Student: The target is 4-oxalocrotonate tautomerase from Streptomyces: MPFIEVKIFEQRLTEQTERELVERLTQATVDVFGESIREQTWVVLTPVPAHRWGIGGSTHPRPAAQEQEPRS

The starting minibinder is: MKTAKEIAIEYAEKIIKNILEILGKDDEPFFVNIKGYFFDSKYLKDLKNKREYLIKDENLVTVMELGKYEENGETIYYQNILMKNLPKKQ

A model of the two together, with the target as the first chain:
């Protein structure tokens, strides 16, 4: 049975994004493998605080919530 | 007619597209791990023990792994998708 785990920064998970992720990732699985897989598909969302992401040996220190996306 | 590689790429692209549409495009990575028995051995018979496929789009680097292992006399097929930061725009 398909088991999908998504690890993402915790601030990205809201009530709305949680619902949309589960629905759309399930649908993406169905689109590739067929309707019969829908009832067997599991989606688990694992929120991880930004400072617990170790990338290249460094923790991710900054949620840039206050910045007006200057790097975009 | 599709190969296991083609299916894995199509699936990874759909997963990534949906995540980016919901969350928006930014530099934050995400990791997707998929396990299951949704492939039978006939469907993936040409798949070796472990493969890594690099899916590149203009500003995106994705690493994908397709593989199999034996557990309790059963063959388990899996797919891992790591979307790294959108690389520096040139």
């Amino acid at each position: 049975m398909p088991f999908i785990e998504v690890k993402i920064f915790e601030q990205r998970l809201t009530e709305q994004t949680e619902r949309e992720l589960v629905e759309r990732l399930t649908q993406a699985t169905v689109d590739v493998f067929g309707e019969s897989i829908r009832e067997q598909t599991w989606v688990v969302l694992t929120p991880v605080p930004a400072h617990r992401w170790g990338i290249g040996g460094s923790t991710h220190p900054r949620p840039a919530a206050q910045e007006q996306e200057p790097r975009s | 007619m599709k190969t296991a590689k083609e299916i894995a790429i199509e699936y990874a692209e759909k997963i990534i597209k949906n995540i980016l549409e919901i969350l928006g495009k930014d530099d934050e990575p995400f990791f997707v791990n998929i396990k299951g028995y949704f492939f039978d051995s006939k469907y993936l018979k040409d798949l070796k023990n472990k493969r890594e496929y690099l899916i590149k789009d203009e500003n995106l680097v994705t690493v994908m792994e397709l593989g199999k292992y034996e557990e309790n006399g059963e063959t388990i097929y899996y797919q891992n998708i790591l979307m790294k930061n959108l690389p520096k725009k040139q």

Where do they meet?

Tutor: The binder's first helix lies against the target's helical Arg24, Leu25, Thr29, Val32 and Phe33. Its first strand pairs with the target's strand around Phe3 to Lys7, and the connecting loop meets the target's Phe9 and Arg12. All structures and outcomes here are computed, not measured.

Student: In the binder, does Glu10 to Arg with Lys35 to Arg gain or lose affinity?

Tutor: Neither; predicted affinity is about unchanged. Position 10 loses the target's Val32, while Arg35 keeps its backbone hydrogen bond to the target's Phe3 and adds packing there. The starting design remains the incumbent, our best so far.

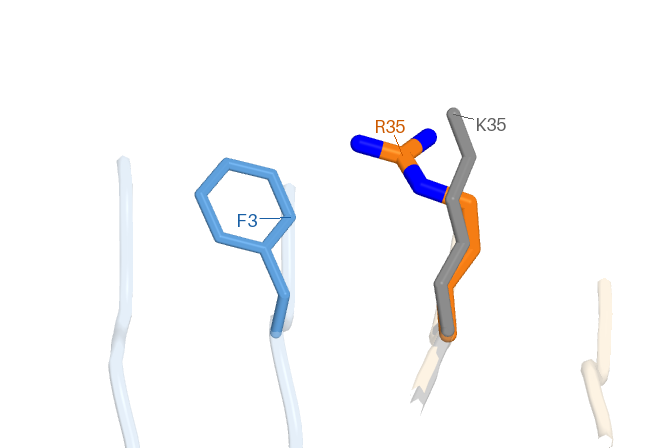
Lys35 to Arg beside Phe3, with the old side chain gray, the new orange and target residues blue. In every panel, a dashed line is a polar contact in that particular model; only those that persist from model to model count as bonds in the text.

Student: Sort Ile7 to Met with Asp26 to Ala: stronger, weaker or no change?

Tutor: No change is predicted. Met7, also hydrophobic, still covers the target's Phe33. Ala26 gives up a salt bridge to the target's Arg12, apparently dispensable here.

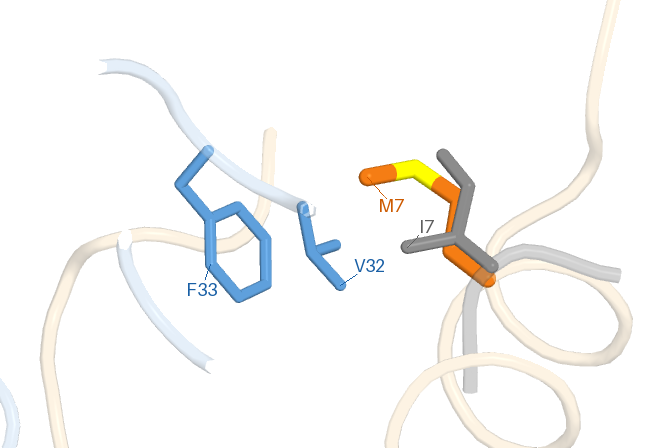
Ile7 to Met near the target's Val32 and Phe33.

Student: Tag Asn18 to Gln with Asn33 to Glu: better, worse or tie?

Tutor: A predicted tie. The longer amide still hydrogen-bonds to the target's Arg24. Glu33 keeps the backbone bond to the target's Glu5, though like charges now sit close.

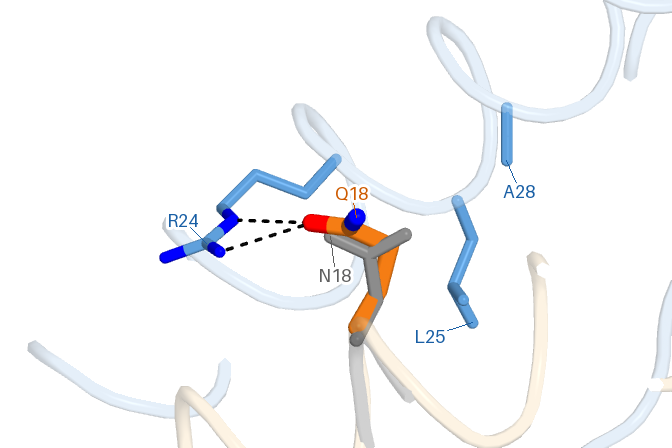
Asn18 to Gln near the target's Arg24, Leu25 and Ala28.

Student: What's the verdict on Asp26 to Val with Glu28 to Gln?

Tutor: Neutral, as modelled. Both loop positions lose their salt bridges to the target's Arg12, although Gln28 retains the target's Phe9 and Gln11.

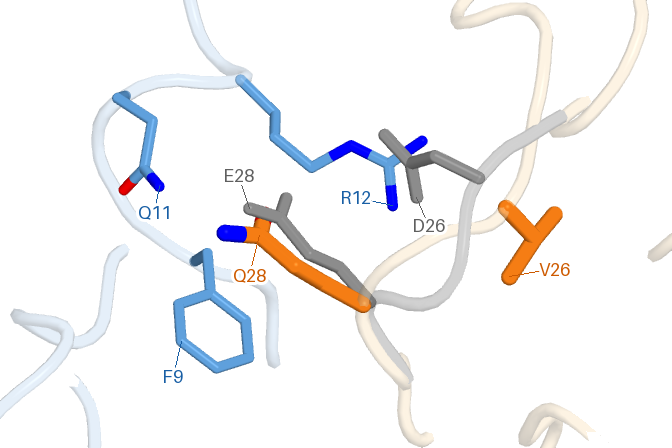
Asp26 to Val and Glu28 to Gln near the target's Phe9, Gln11 and Arg12.

Student: Should I worry about Ile34 to Leu with Lys35 to Tyr?

Tutor: No, predicted binding holds steady. Leu34 meets the target's Ile4 as isoleucine does. Tyr35 keeps the strand pairing and leans on the target's Phe3, without evident benefit.

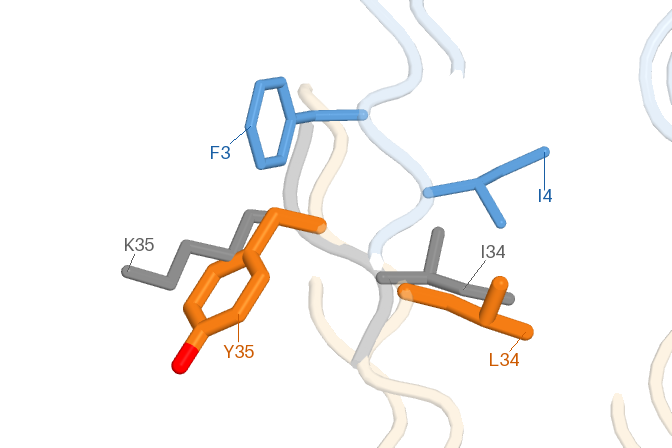
Ile34 to Leu and Lys35 to Tyr beside the target's Phe3 and Ile4.

Student: How does Glu28 to Asp with Gly36 to Ala compare with the incumbent?

Tutor: It probably outperforms it, and becomes the incumbent. The pose shifts: Asp28 trades glutamate's contacts for a backbone hydrogen bond with the target's Arg12, and the binder's Tyr11 gains the target's Ala28. Ala36 makes little contact but may steady the strand, being less flexible than glycine. Neither substitution can be credited alone.

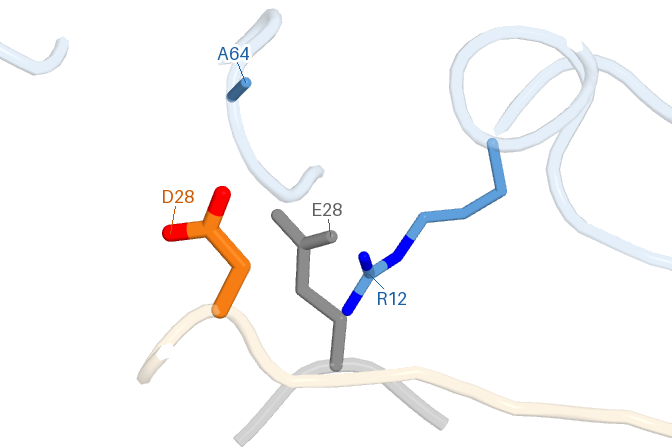
Glu28 to Asp near the target's Arg12 and Ala64, with the old binder overlaid on the new pose.

Student: Does Lys14 to Pro with Glu21 to Leu gain or lose affinity?

Tutor: It is predicted to lose affinity. Pro14 touches the target's Ala28 instead of Asp31 and Val32, and probably strains the helix. Leu21 cannot maintain the salt bridge to the target's Arg24.

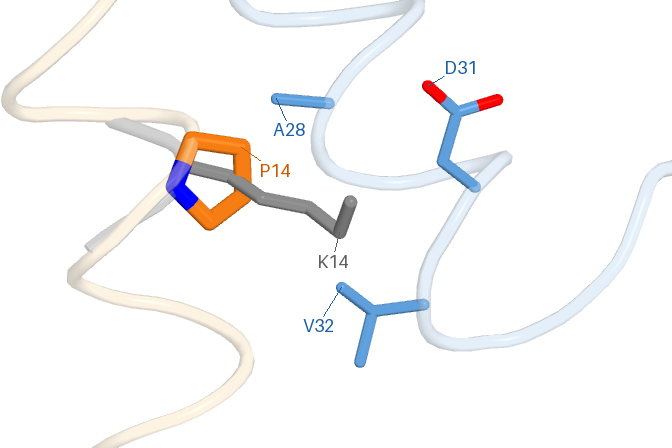
Lys14 to Pro near the target's Ala28, Asp31 and Val32.

Student: Which bin for Tyr11 to Thr with Asp26 to Tyr?

Tutor: A much weaker binder, by prediction. Tyr11 spans the target's Ala28, Thr29, Val32 and Phe33, hydrogen-bonding to Thr29; threonine hardly reaches them. Tyr26 swaps its salt bridge for packing on the target's Arg12. Earlier mutants tolerate losing Asp26, so I suspect position 11.

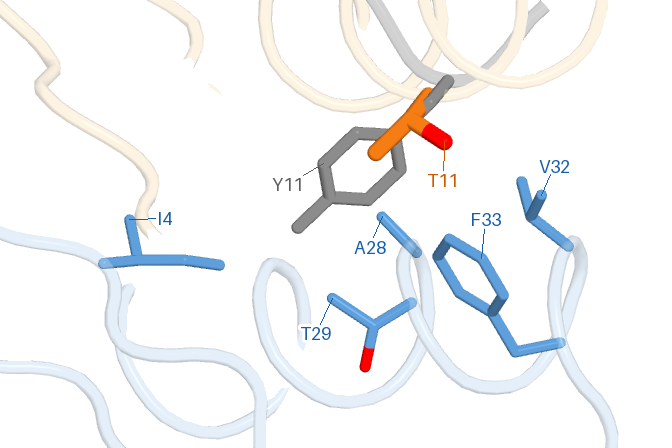
Tyr11 to Thr near the target's Thr29, Val32 and Phe33.

Student: Better, worse or tie for Phe30 to Tyr with Ala36 to Gly?

Tutor: Worse, in the model. Tyr30 gains the target's Ile8, but the pose moves and Asp28 loses its backbone bond with the target's Arg12. This fits alanine helping at 36, without isolating it.

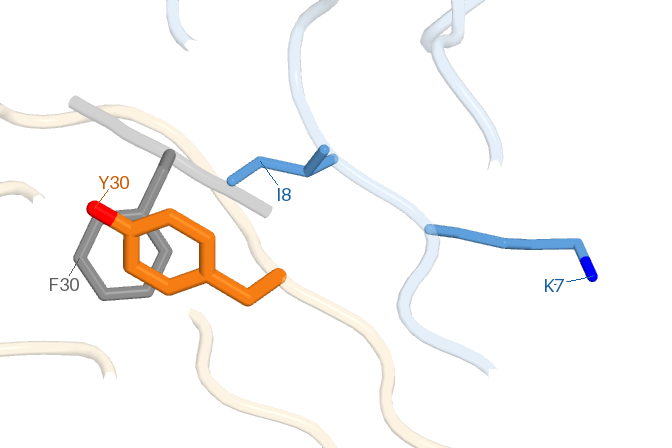
Phe30 to Tyr near the target's Lys7 and Ile8, with the old binder overlaid on the new pose.

Student: And the verdict on Ile34 to Arg with Lys35 to Leu?

Tutor: Very unfavourable, with far weaker predicted binding. In this incumbent, Ile34 rests on the target's Val6 and Lys35 pairs with the target's Glu5. Both contacts go, though Leu35 finds the target's Ile4. A charge probably suits this hydrophobic stretch poorly.

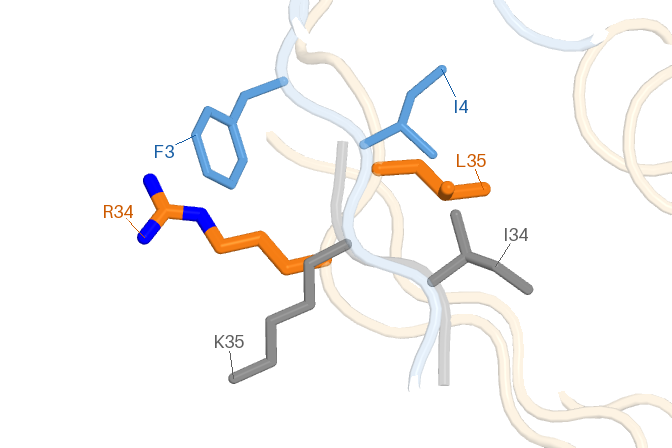
Ile34 to Arg and Lys35 to Leu near the target's Phe3 and Ile4, with the old binder overlaid on the new pose.

Student: Might Tyr11 to Leu with Phe38 to Ser hurt binding?

Tutor: Yes, binding is predicted to worsen. Leu11 keeps only the target's Val32, and Ser38 abandons the target's Pro2 and Phe33. Removing both rings likely leaves this hydrophobic patch poorly covered.

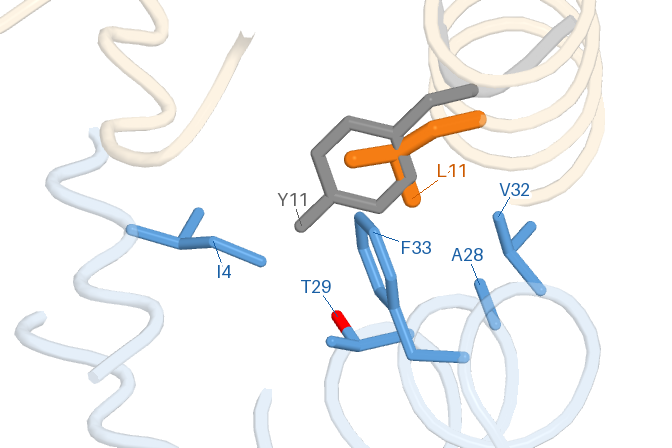
Tyr11 to Leu near the target's Thr29, Val32 and Phe33.

Student: Evaluate Asn33 to Arg with Lys35 to Glu against the incumbent.

Tutor: It probably does better, and is carried forward. The strand pairing slides back to its starting register: position 33 moves from the target's Lys7 to Glu5, and 35 from Glu5 to Phe3. Arg33 adds a salt bridge to Glu5 and packs against Phe3. That charge match plausibly helps, though Glu35 may contribute too.

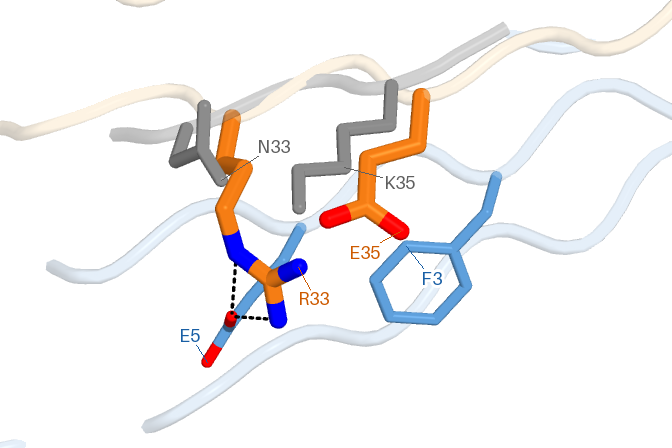
Asn33 to Arg and Lys35 to Glu beside the target's Phe3 and Glu5, with the old binder overlaid on the new pose.

Student: Is affinity gained or lost with Asp26 to Ala and Asp28 to Asn?

Tutor: The prediction is a large loss. Both aspartates form salt bridges with the target's Arg12, and Asp28 also touches the target's Phe9; the replacements do neither. Since the starting design tolerates losing both acids, their value seems to depend on context, or on which residues replace them.

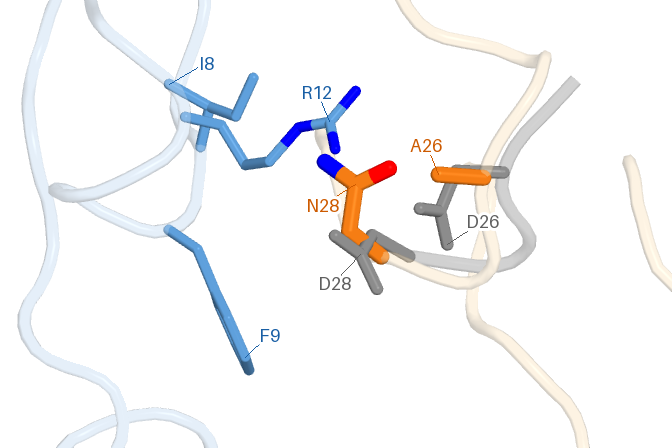
Asp26 to Ala and Asp28 to Asn near the target's Ile8, Phe9 and Arg12.

Student: Where would you sort Tyr11 to Asp with Val32 to Ile?

Tutor: Among the far weaker binders, as computed. Ile32 preserves contact with the target's Val6, but Asp11 loses the target's Thr29 and Phe33. A short, charged side chain seems a poor substitute for the ring.

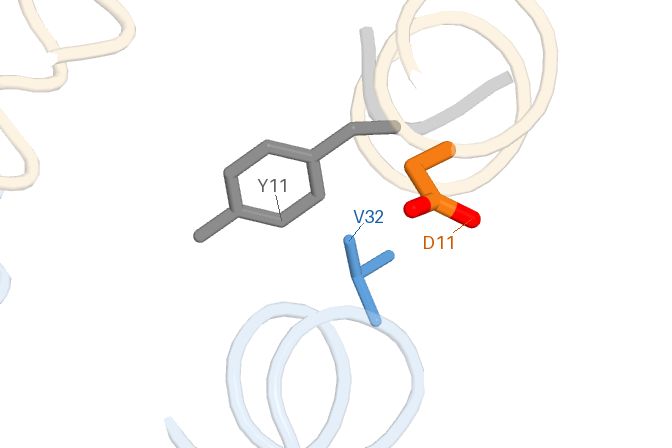
Tyr11 to Asp near the target's Val32, with the old binder overlaid on the new pose.

Student: How do you tag Pro29 to Trp with Arg33 to Asn?

Tutor: Predicted worse. Trp29 keeps the target's Phe9 and Ile55 but trades Trp53 for His60. Asn33 retains the backbone bond to the target's Glu5 without the salt bridge. Either substitution could be responsible.

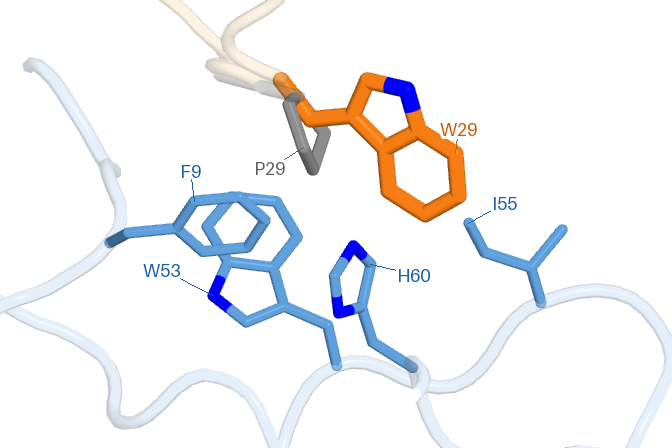
Pro29 to Trp near the target's Phe9, Trp53, Ile55 and His60.

Student: Your verdict on Arg33 to Ala with Ile34 to Trp?

Tutor: Strongly unfavourable for predicted binding. Ala33 loses the salt bridge to the target's Glu5 and pairs with Lys7 instead. Trp34 touches the target's Ile4 and Val6, but its bulk may help displace the binder.

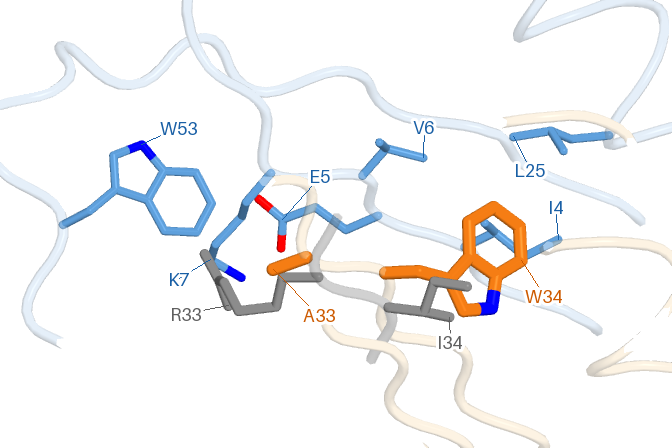
Arg33 to Ala and Ile34 to Trp along the target's Ile4 to Lys7, with the old binder overlaid on the new pose.

Student: Should Glu35 to Tyr with Phe38 to Tyr worry me?

Tutor: Yes, predicted binding falls sharply. Tyr35 packs against the target's Phe3, while Arg33 loses both that contact and its salt bridge. Tyrosine at 35 is tolerated beside Asn33, so it may crowd the arginine here. Tyr38 also loses the target's Ile37.

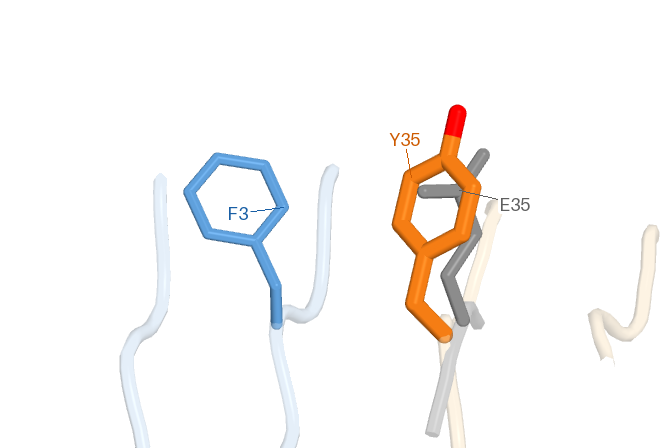
Glu35 to Tyr beside the target's Phe3.

Student: Which design is best overall?

Tutor: The one carrying Glu28 to Asp, Asn33 to Arg, Lys35 to Glu and Gly36 to Ala, predicted to be far better than the start: MKTAKEIAIEYAEKIIKNILEILGKDDDPFFVRIEAYFFDSKYLKDLKNKREYLIKDENLVTVMELGKYEENGETIYYQNILMKNLPKKQ

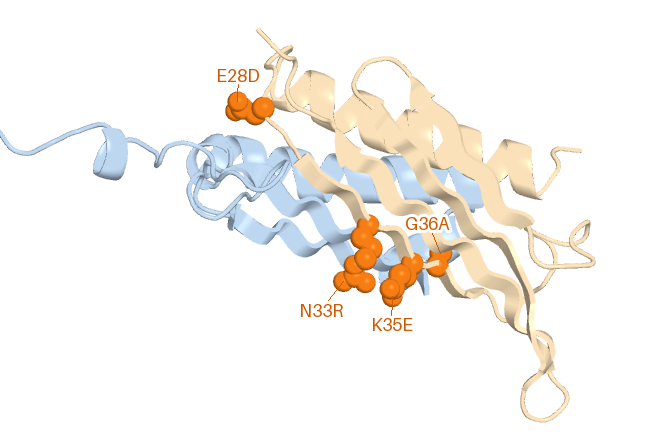
The final complex, with the target pale blue, the binder pale orange and changed side chains as orange spheres.

Student: So what does this target want?

Tutor: The predictions favor hydrophobic cover for the target's helix, especially binder Tyr11 against Thr29, Val32 and Phe33, with Phe38 alongside. On the binder's strand, they favor continuous backbone pairing, a medium-sized aliphatic residue at 34, and alanine at 36. They also favor complementary charges: Arg33, with Glu35 nearby, facing the target's Glu5, and, in the final pose, Asp26 and Asp28 facing the target's Arg12.

They disfavor smaller residues at 11, proline within the helix, charge or great bulk at 34, and a ring at 35 beside Arg33. Because the substitutions come in pairs, each individual preference remains an inference.